The binder studied here covers a largely helical surface of kynureninase from Gammaproteobacteria, where charged side chains border aliphatic and aromatic ones. Every statement about binding is deduced from computed structures, and neither structures nor outcomes have been measured.

Target sequence: MEVGVELQASADMTKVRDKSRRLGELFIQLVETHCEGMGFALASPRDAERRGSQVSFTHEHAYPIMQALIARNIIGDFRAPDILRFGFAPLYVRHVDIWDTVQALADIMTTGEWDKPQYKQRSAVT

Starting design, a 65-residue minibinder: RNYAFIFEDDFDALVFKDGEEVTFEYDGDTEITAKVEGDKAKVKINDEWREVPISENGVVKIPLQ

Predicted structure:
């Protein structure tokens, strides 16, 4: 009984890490195909074993784009000066959530939603 | 148009274009062939073709046997 519980807990962590890698791979694939030509460049290692559980892209307008995503309840992180960073928690993030996120990102770019004044406001920090 | 083929256990997903037929191995030993024909998706699992519905947002859920 005790041995079986320890083996299951170890297998669960391996499965969790594998799903996290696959979610990140899907995100990269979808951004590079569905948002091609829109100014995104991969800033994380392409190799999933070197990348960890987060994926970053650069974009000239990263801040307002991230604010537009957050307004749609898609929570990522902005890292100055030009990085959008996304983390994927495999215990509750589904592959359909990645699919829907990139659809929203593409929509924000094609409609120009990111360019609204409320998304470009930020405090200057010295 | 692209479609997301998402495995029933949510362990993995694949992206397809209209008219594309792709064959791949799932979980090391199950060969799956998938394609979209018109408004329907078809998946061959264990040499048996099945029709699978496509959701409004372009998602196909692949059954696992």
């Amino acid at each position: 009984m005790e041995v079986g519980v320890e083996l299951q807990a170890s297998a669960d962590m391996t499965k969790v890490r594998d799903k996290s890698r696959r979610l990140g791979e899907l995100f990269i694939q979808l951004v590079e195909t569905h948002c091609e030509g829109m100014g995104f460049a991969l800033a994380s290692p392409r190799d999933a074993e070197r990348r960890g559980s987060q994926v970053s892209f650069t974009h000239e307008h990263a801040y307002p784009i991230m604010q537009a995503l957050i307004a749609r309840n898609i929570i990522g992180d902005f890292r100055a000066p030009d990085i959008l960073r996304f983390g994927f928690a495999p215990l509750y993030v589904r592959h359909v959530d990645i699919w829907d996120t990139v659809q929203a990102l593409a929509d924000i770019m094609t409609t120009g939603e990111w360019d609204k004044p409320q998304y470009k406001q930020r405090s200057a920090v010295t | 148009r692209n479609y997301a083929f998402i495995f029933e256990d949510d362990f993995d997903a694949l992206v397809f274009k209209d008219g594309e037929e792709v064959t791949f191995e799932y979980d090391g030993d199950t060969e799956i062939t998938a394609k979209v024909e018109g408004d329907k998706a078809k998946v061959k699992i264990n040499d048996e073709w099945r029709e699978v519905p496509i959701s409004e947002n372009g998602v196909v859920k692949i059954p696992l046997q």

The site comprises one helical stretch of the target, from about Lys15 to His34, and a second region from Val93 to Gln103. The binder meets it mainly with its first two strands, the loop between them, and Asn57 and Val59 near its C-terminus. Each step mutates the running best, initially the starting design, and mutations always refer to binder residues.

## Step 1: positions 10, 11 and 15

The first variant is Asp10→Tyr + Phe11→Met + Val15→Met. Asp10 forms a salt bridge with target Lys19, packs against Arg94 and hydrogen-bonds to His95. Phe11 lies against target Lys15, Asp18 and Arg22, and Val15 against target Gln29, Leu30 and Trp99.

It seems that this combination is unfavorable to predicted binding, and it is dropped. No reliable pose emerges. Tyrosine cannot supply the charge that pairs with Lys19, a plausible cause, though not an isolated one.

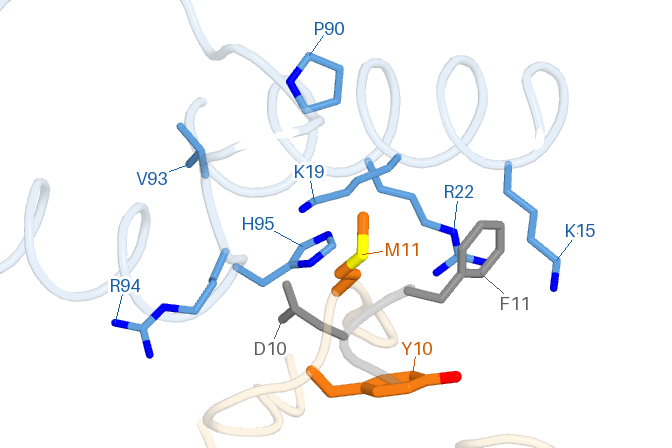
Asp10→Tyr and Phe11→Met near target Lys19, Arg22 and His95, with old side chains gray, new ones orange and target residues blue. Dashes in these pictures mark polar contacts in a single prediction; the text goes by what most predictions agree on, which may be fewer bonds.

## Step 2: positions 6, 10 and 13

Ile6→Gly + Asp10→Glu + Ala13→Gln alters three residues that contact target His95, with Ile6 also reaching Val96.

In their presence, modelled binding appears diminished, and the binder's placement becomes uncertain. Glutamate keeps the charge but may be too long for aspartate's hydrogen bonds, while glycine removes a side chain and can destabilize a strand.

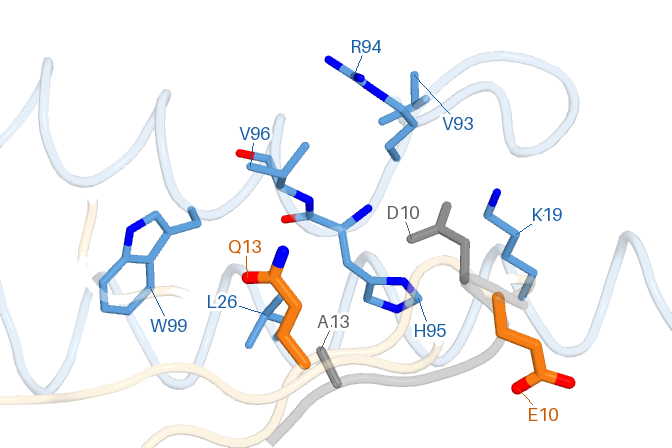
Asp10→Glu and Ala13→Gln, laid onto the earlier design's pose, near target Lys19 and His95.

## Step 3: positions 4, 12 and 18

In Ala4→Leu + Asp12→Gln + Asp18→Glu, the original Ala4 touches target Trp99, Asp12 makes a salt bridge with target Arg22, and the binder's Asp18 has no persistent contact.

Versus the running best, this variant is predicted to be much the stronger binder, and all three mutations are carried forward. Leu4 reaches target Leu26 as well as Trp99. Gln12 rests against Arg22 without the salt bridge, Glu18 makes no lasting contact, and Ile6 loses its packing against His95 and Val96. Better filling of a hydrophobic patch by leucine is a reasonable explanation, but it is not tested alone.

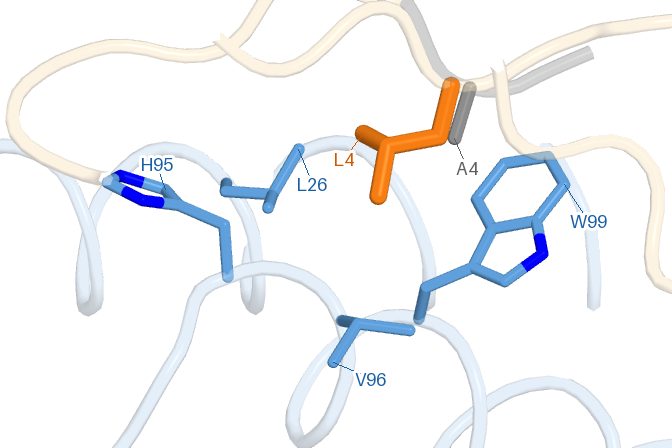
Ala4→Leu beside target Leu26, His95, Val96 and Trp99.

## Step 4: positions 11, 12 and 59

Next comes Phe11→Asp + Gln12→Thr + Val59→Phe. Phe11 now contacts target Lys15 and Asp18, Gln12 target Arg22, and Val59 target Trp99.

Placed in the running best, these mutations seem strongly unfavorable to computed binding. The model settles on no dependable pose. The new aspartate may be repelled by the target's Asp18, and phenylalanine may be too bulky beside Trp99.

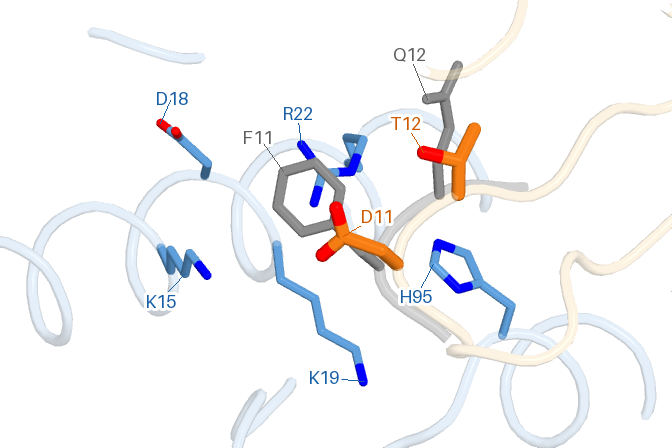
Phe11→Asp and Gln12→Thr near target Lys15, Asp18 and Arg22.

## Step 5: positions 3, 10 and 11

Tyr3→Phe + Asp10→Phe + Phe11→Tyr changes a residue that grazes target Trp99, the partner of target Lys19 and His95, and the ring against target Lys15 and Asp18.

With these mutations, predicted binding appears weakened. Phe3 still grazes Trp99, Tyr11 shifts to Lys19, and Ile6 regains target Val96, but Phe10 holds no stable contact. The added packing probably cannot repay the lost salt bridge and hydrogen bonds.

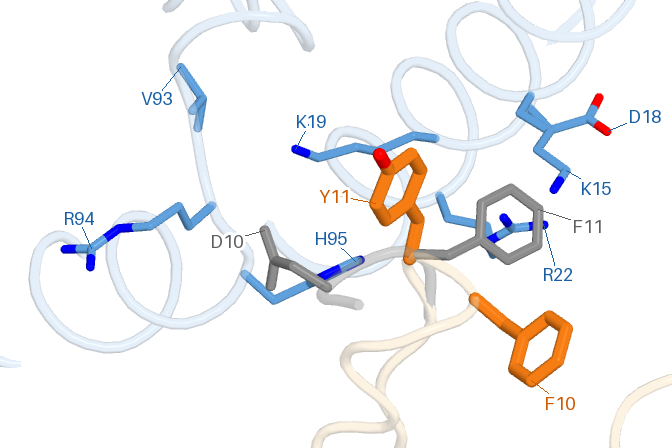
Phe11→Tyr and Asp10→Phe near target Lys15, Lys19 and His95.

## Step 6: positions 4, 6 and 11

In Leu4→Tyr + Ile6→His + Phe11→Ile, Leu4 starts against target Leu26 and Trp99, Ile6 at the edge of target His95, and Phe11 against target Lys15 and Asp18.

Against the running best, this variant is expected to bind far more weakly. It cannot be placed with confidence. Tyrosine and histidine bring rigid rings with polar groups to a nonpolar patch, which may lack room for them.

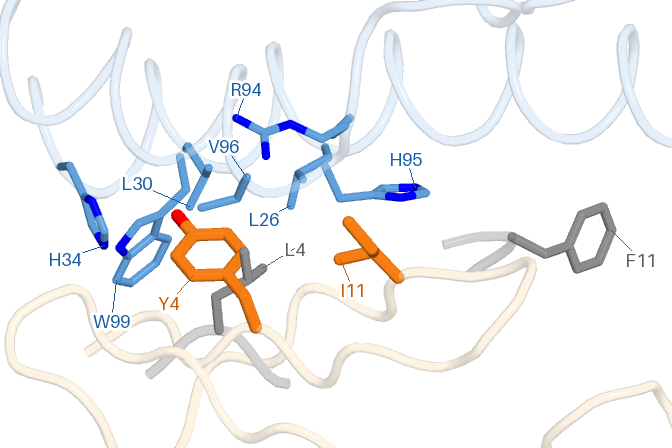
Phe11→Ile and Leu4→Tyr, laid onto the earlier design's pose, with target Leu26, His95 and Trp99.

## Step 7: positions 4, 11 and 12

Leu4→Phe + Phe11→Leu + Gln12→Val replaces the residues contacting, respectively, target Leu26 and Trp99, Lys15 and Asp18, and Arg22.

The set seems highly unfavorable to modelled binding, and again no trustworthy pose results. Phenylalanine has no hydroxyl, so if position 4 is responsible here and in step 6, ring shape is a likelier problem than polarity.

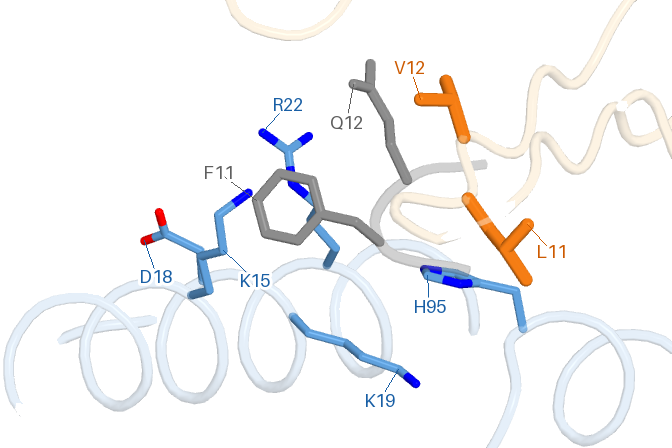
Phe11→Leu and Gln12→Val, laid onto the earlier design's pose, near target Lys15, Asp18 and Arg22.

## Step 8: positions 4, 11 and 59

Leu4→Ile + Phe11→Ala + Val59→Phe changes two residues packed against target Trp99, Leu4 also touching Leu26, and trims the ring beside target Lys15 and Asp18.

In their presence, computed binding appears greatly diminished. Ile4 keeps both partners, Ala11 only brushes target Arg22 and His95, and Ile6 recovers His95 and Val96. Phe59 contacts target Val96 instead of Trp99. Disturbed packing around the tryptophan may contribute, but the contacts hardly explain so large a decline.

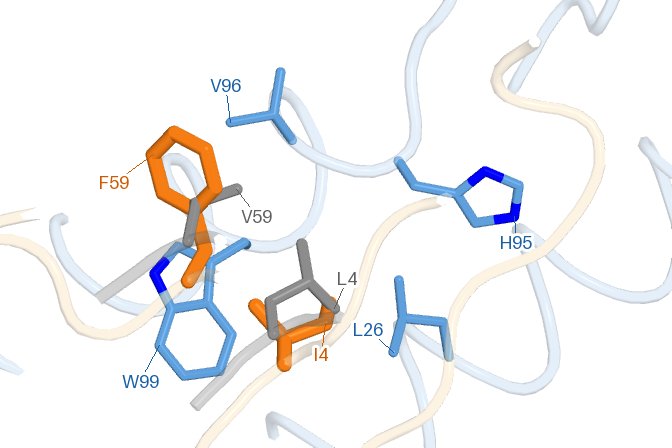
Leu4→Ile and Val59→Phe beside target Leu26, Val96 and Trp99.

## Step 9: the same three positions

Leu4→Val + Phe11→Gln + Val59→Tyr revisits the contacts with target Leu26 and Trp99, and with Lys15 and Asp18.

Versus the running best, this is probably much the weaker binder in the prediction, and its pose is unresolved. Valine may fall short of Leu26, while tyrosine again puts a ring at position 59.

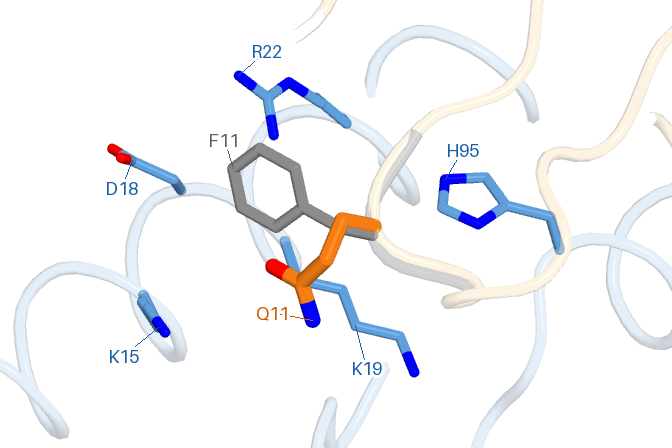
Phe11→Gln near target Lys15, Asp18 and Arg22.

## Step 10: position 2

Asn2→Ser shortens a residue that hydrogen-bonds to target His34.

It seems that this mutation is inconsequential for predicted binding, and Asn2 is retained. Ser2 only skims target His34 and Trp99. Because the change is made alone, it suggests that the hydrogen bond adds little, as is common where water competes.

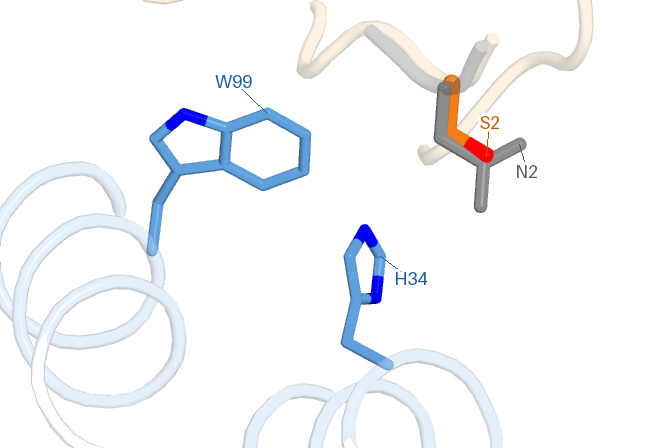
Asn2→Ser beside target His34 and Trp99.

## Step 11: positions 2, 3 and 13

Asn2→Tyr + Tyr3→Trp + Ala13→Ile enlarges residues that, respectively, bond to target His34, graze Trp99 and pack against His95.

With all three present, modelled binding appears sharply reduced. No credible pose is found. Crowding of His95 by isoleucine is one possibility, although either new ring could also interfere.

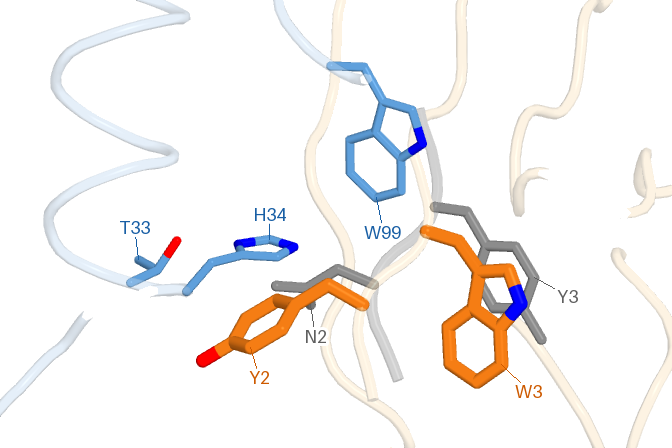
Asn2→Tyr and Tyr3→Trp near target Thr33, His34 and Trp99.

## Step 12: positions 3, 4 and 11

In Tyr3→Phe + Leu4→Met + Phe11→Leu, the outgoing residues graze target Trp99, pack between Leu26 and Trp99, and lie against Lys15 and Asp18, respectively.

Compared with the running best, the variant is predicted to be the weaker binder. Yet Met4 adds target His95 and Val96 to its partners, as does Ile6, and Asn2 packs against target His34. Leu11 meets target Lys19 and makes a backbone hydrogen bond to Arg22, while Phe3 still grazes Trp99. These gains leave the result unexplained, though ordering a flexible methionine may carry a cost.

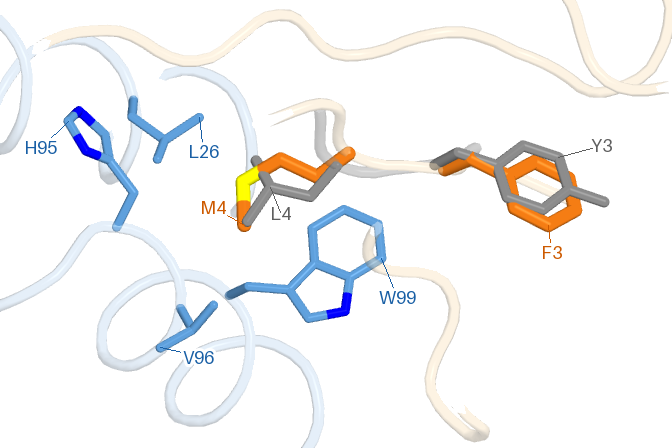
Leu4→Met and Tyr3→Phe near target Leu26, His95, Val96 and Trp99.

## Step 13: position 20

Glu20→Gln neutralizes a loop residue with no regular target contact.

The mutation seems to make no difference to computed binding and is not kept. Gln20 also stays clear of the target, so charge here probably matters little.

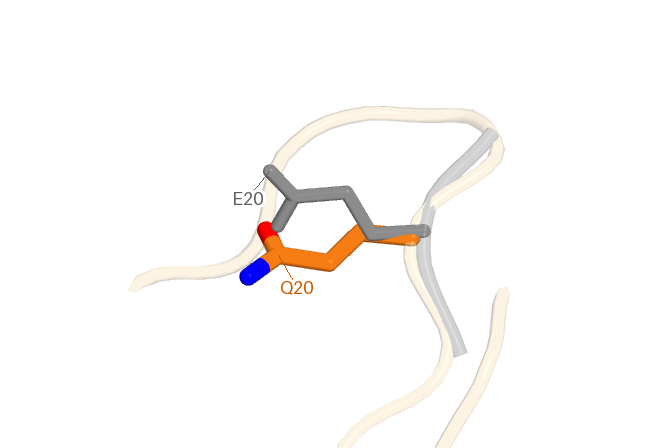
Glu20→Gln, with no target residue close enough to be drawn.

## Step 14: positions 11, 14 and 53

Of the residues changed in Phe11→Ser + Leu14→Val + Pro53→Glu, only Phe11 consistently touches the target, at Lys15 and Asp18.

In the presence of these mutations, predicted binding appears enhanced, and the variant becomes the running best. Ser11 lightly touches target Arg22 and His95, while Val14 and Glu53 remain outside the interface. A small polar residue may suit this charged surroundings, but the other two could act through the fold. The ring is evidently dispensable here, which turns suspicion in step 8 toward positions 4 and 59.

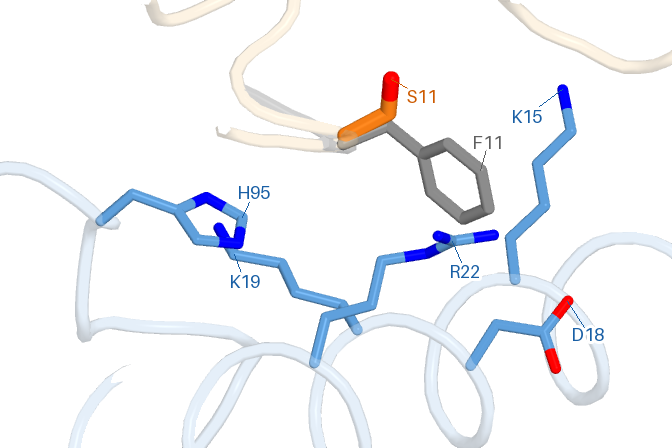
Phe11→Ser near target Lys15, Asp18, Arg22 and His95.

## Step 15: positions 2, 10 and 13

Asn2→Glu + Asp10→His + Ala13→Ser replaces the hydrogen-bond partner of target His34, the salt-bridge partner of Lys19, and the methyl group against His95.

Versus the running best, this variant is expected to be a far weaker binder. Its position on the target is ill defined. Since Asn2 proves replaceable in step 10, the missing carboxylate at position 10 is a leading suspect.

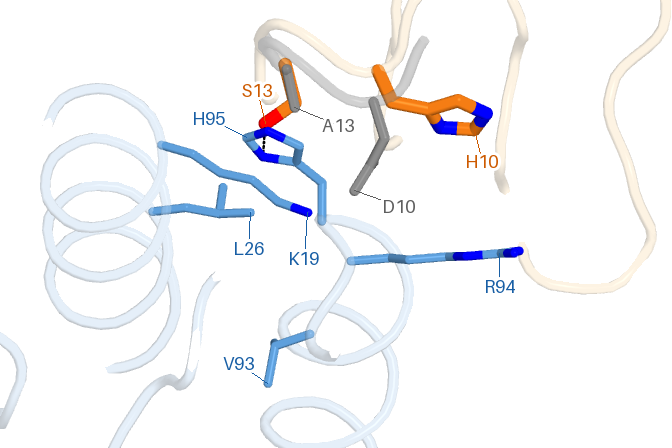
Asp10→His and Ala13→Ser near target Lys19, Arg94 and His95.

## Step 16: positions 2, 4 and 15

In Asn2→Ser + Leu4→Trp + Val15→Phe, Asn2 initially bonds to target His34, Leu4 contacts target Leu26 and Trp99, and Val15 rests on target Gln29.

Together they seem very unfavorable to modelled binding, leaving no convincing pose. Serine is neutral alone in step 10, so the two large rings probably overfill the space between binder sheet and target helices.

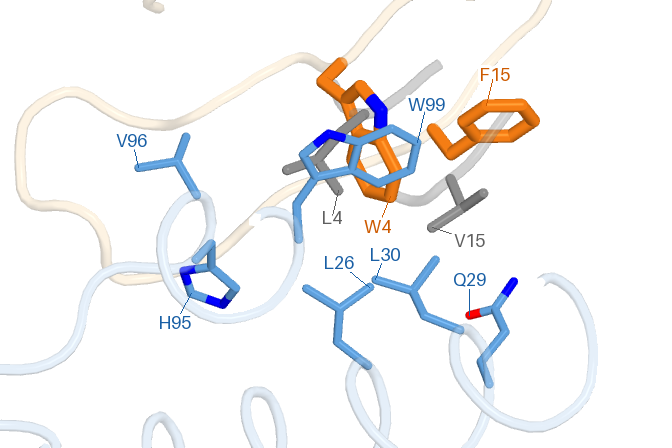
Leu4→Trp and Val15→Phe near target Leu26, Gln29, Leu30 and Trp99.

## Step 17: position 16

Phe16→Val changes a second-strand residue that has no sustained contact with the target.

With this mutation, computed binding appears enhanced, and it is carried forward. Val16 makes no such contact either, so the gain belongs to this mutation but has no direct explanation at the interface. Valine favors strands and may help the sheet adopt a suitable shape.

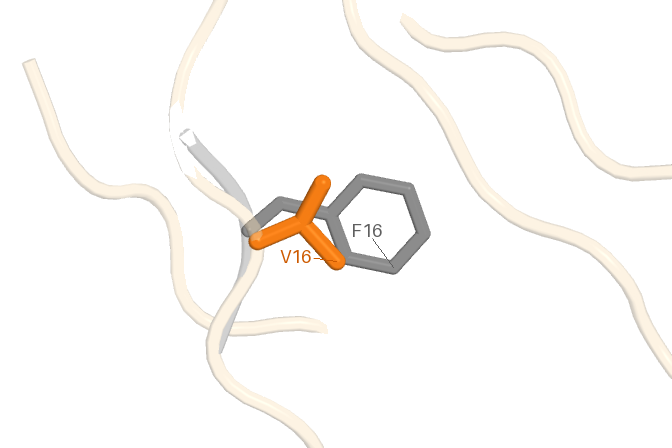
Phe16→Val, with no target residue near enough to be shown.

## Step 18: positions 2, 12 and 56

In Asn2→Trp + Gln12→Ala + Glu56→Lys, Asn2 begins bonded to target His34, Gln12 lies against target Arg22, and Glu56 has no steady partner.

Relative to the running best, the variant is predicted to be the weaker binder. Trp2 packs against target Thr33 and His34, Ala12 keeps Arg22, and Lys56 stays uninvolved. Ile6 gains target His95 and Val15 gains Leu30, but Leu4 and Val59 lose target Val96, and Asp10 loses its packing against His95. The binder may shift, trading central contacts for less useful ones.

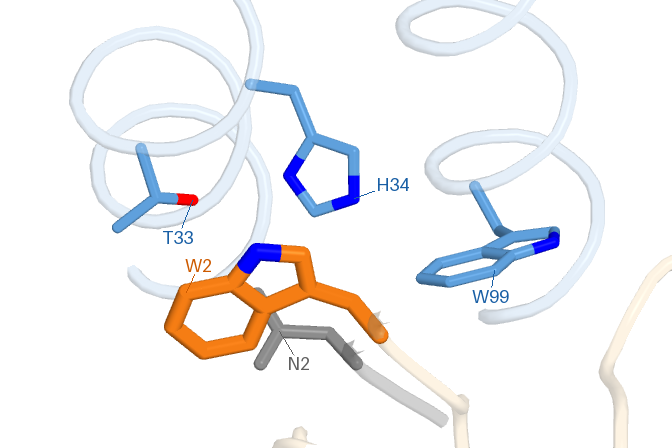
Asn2→Trp beside target Thr33, His34 and Trp99.

## Step 19: positions 3, 6 and 10

Tyr3→Leu + Ile6→Leu + Asp10→Phe alters the light contact with target Trp99, the packing against Val96, and the network involving Lys19, Arg94 and His95.

It seems that these mutations are strongly unfavorable to predicted binding. Leu3 still grazes Trp99, Leu6 moves to His95, and Phe10 merely brushes His95. As in step 5, loss of the aspartate's polar network is the likeliest cause.

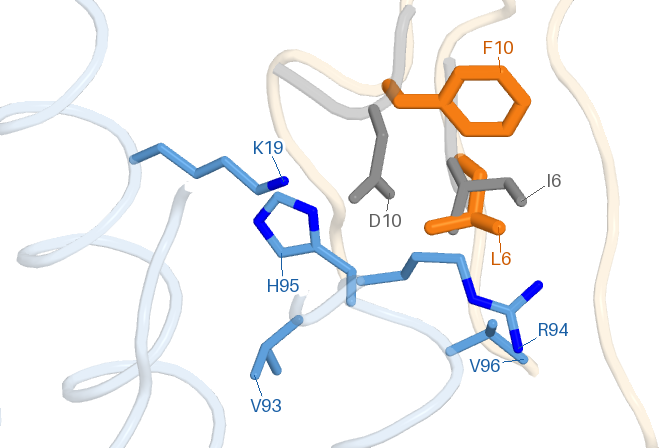
Asp10→Phe and Ile6→Leu near target Lys19, Arg94, His95 and Val96.

## The resulting design

The best design overall is that of step 17, carrying Ala4→Leu + Phe11→Ser + Asp12→Gln + Leu14→Val + Phe16→Val + Asp18→Glu + Pro53→Glu. Its interface is modelled with confidence, and it is predicted to bind far better than the starting design.

Final sequence: RNYLFIFEDDSQAVVVKEGEEVTFEYDGDTEITAKVEGDKAKVKINDEWREVEISENGVVKIPLQ

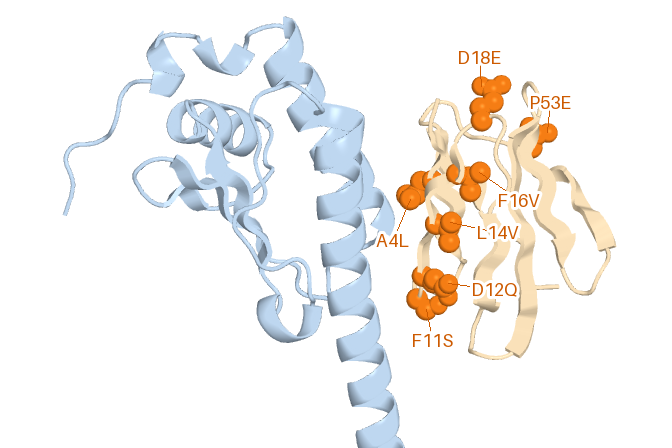
The final complex, with the target pale blue, the binder pale orange and side chains that differ from the start as orange spheres.

The predictions favor a binder with a polar anchor beside a closely fitted hydrophobic patch. The anchor is Asp10, which pairs with target Lys19, packs against Arg94 and hydrogen-bonds to His95. Every variant replacing it fares worse, even with glutamate, although all carry other mutations. The patch, formed by target Leu26, Val96 and Trp99, is best served by moderate aliphatic side chains: leucine at binder position 4, isoleucine at 6 and valine at 59.

Around this core, the favored design keeps Ala13 against target His95, Val15 against Gln29, and Asn57 hydrogen-bonded to Trp99 and Asp100. Small polar serine is accommodated at position 11 and neutral glutamine at 12, while the hydrogen bond from Asn2 appears optional. Valine is preferred to phenylalanine at position 16, outside the interface. On the evidence of combined mutations, the predictions argue against aromatic rings at positions 4, 15 and 59, larger residues at 13, and any added packing that comes at the expense of Asp10.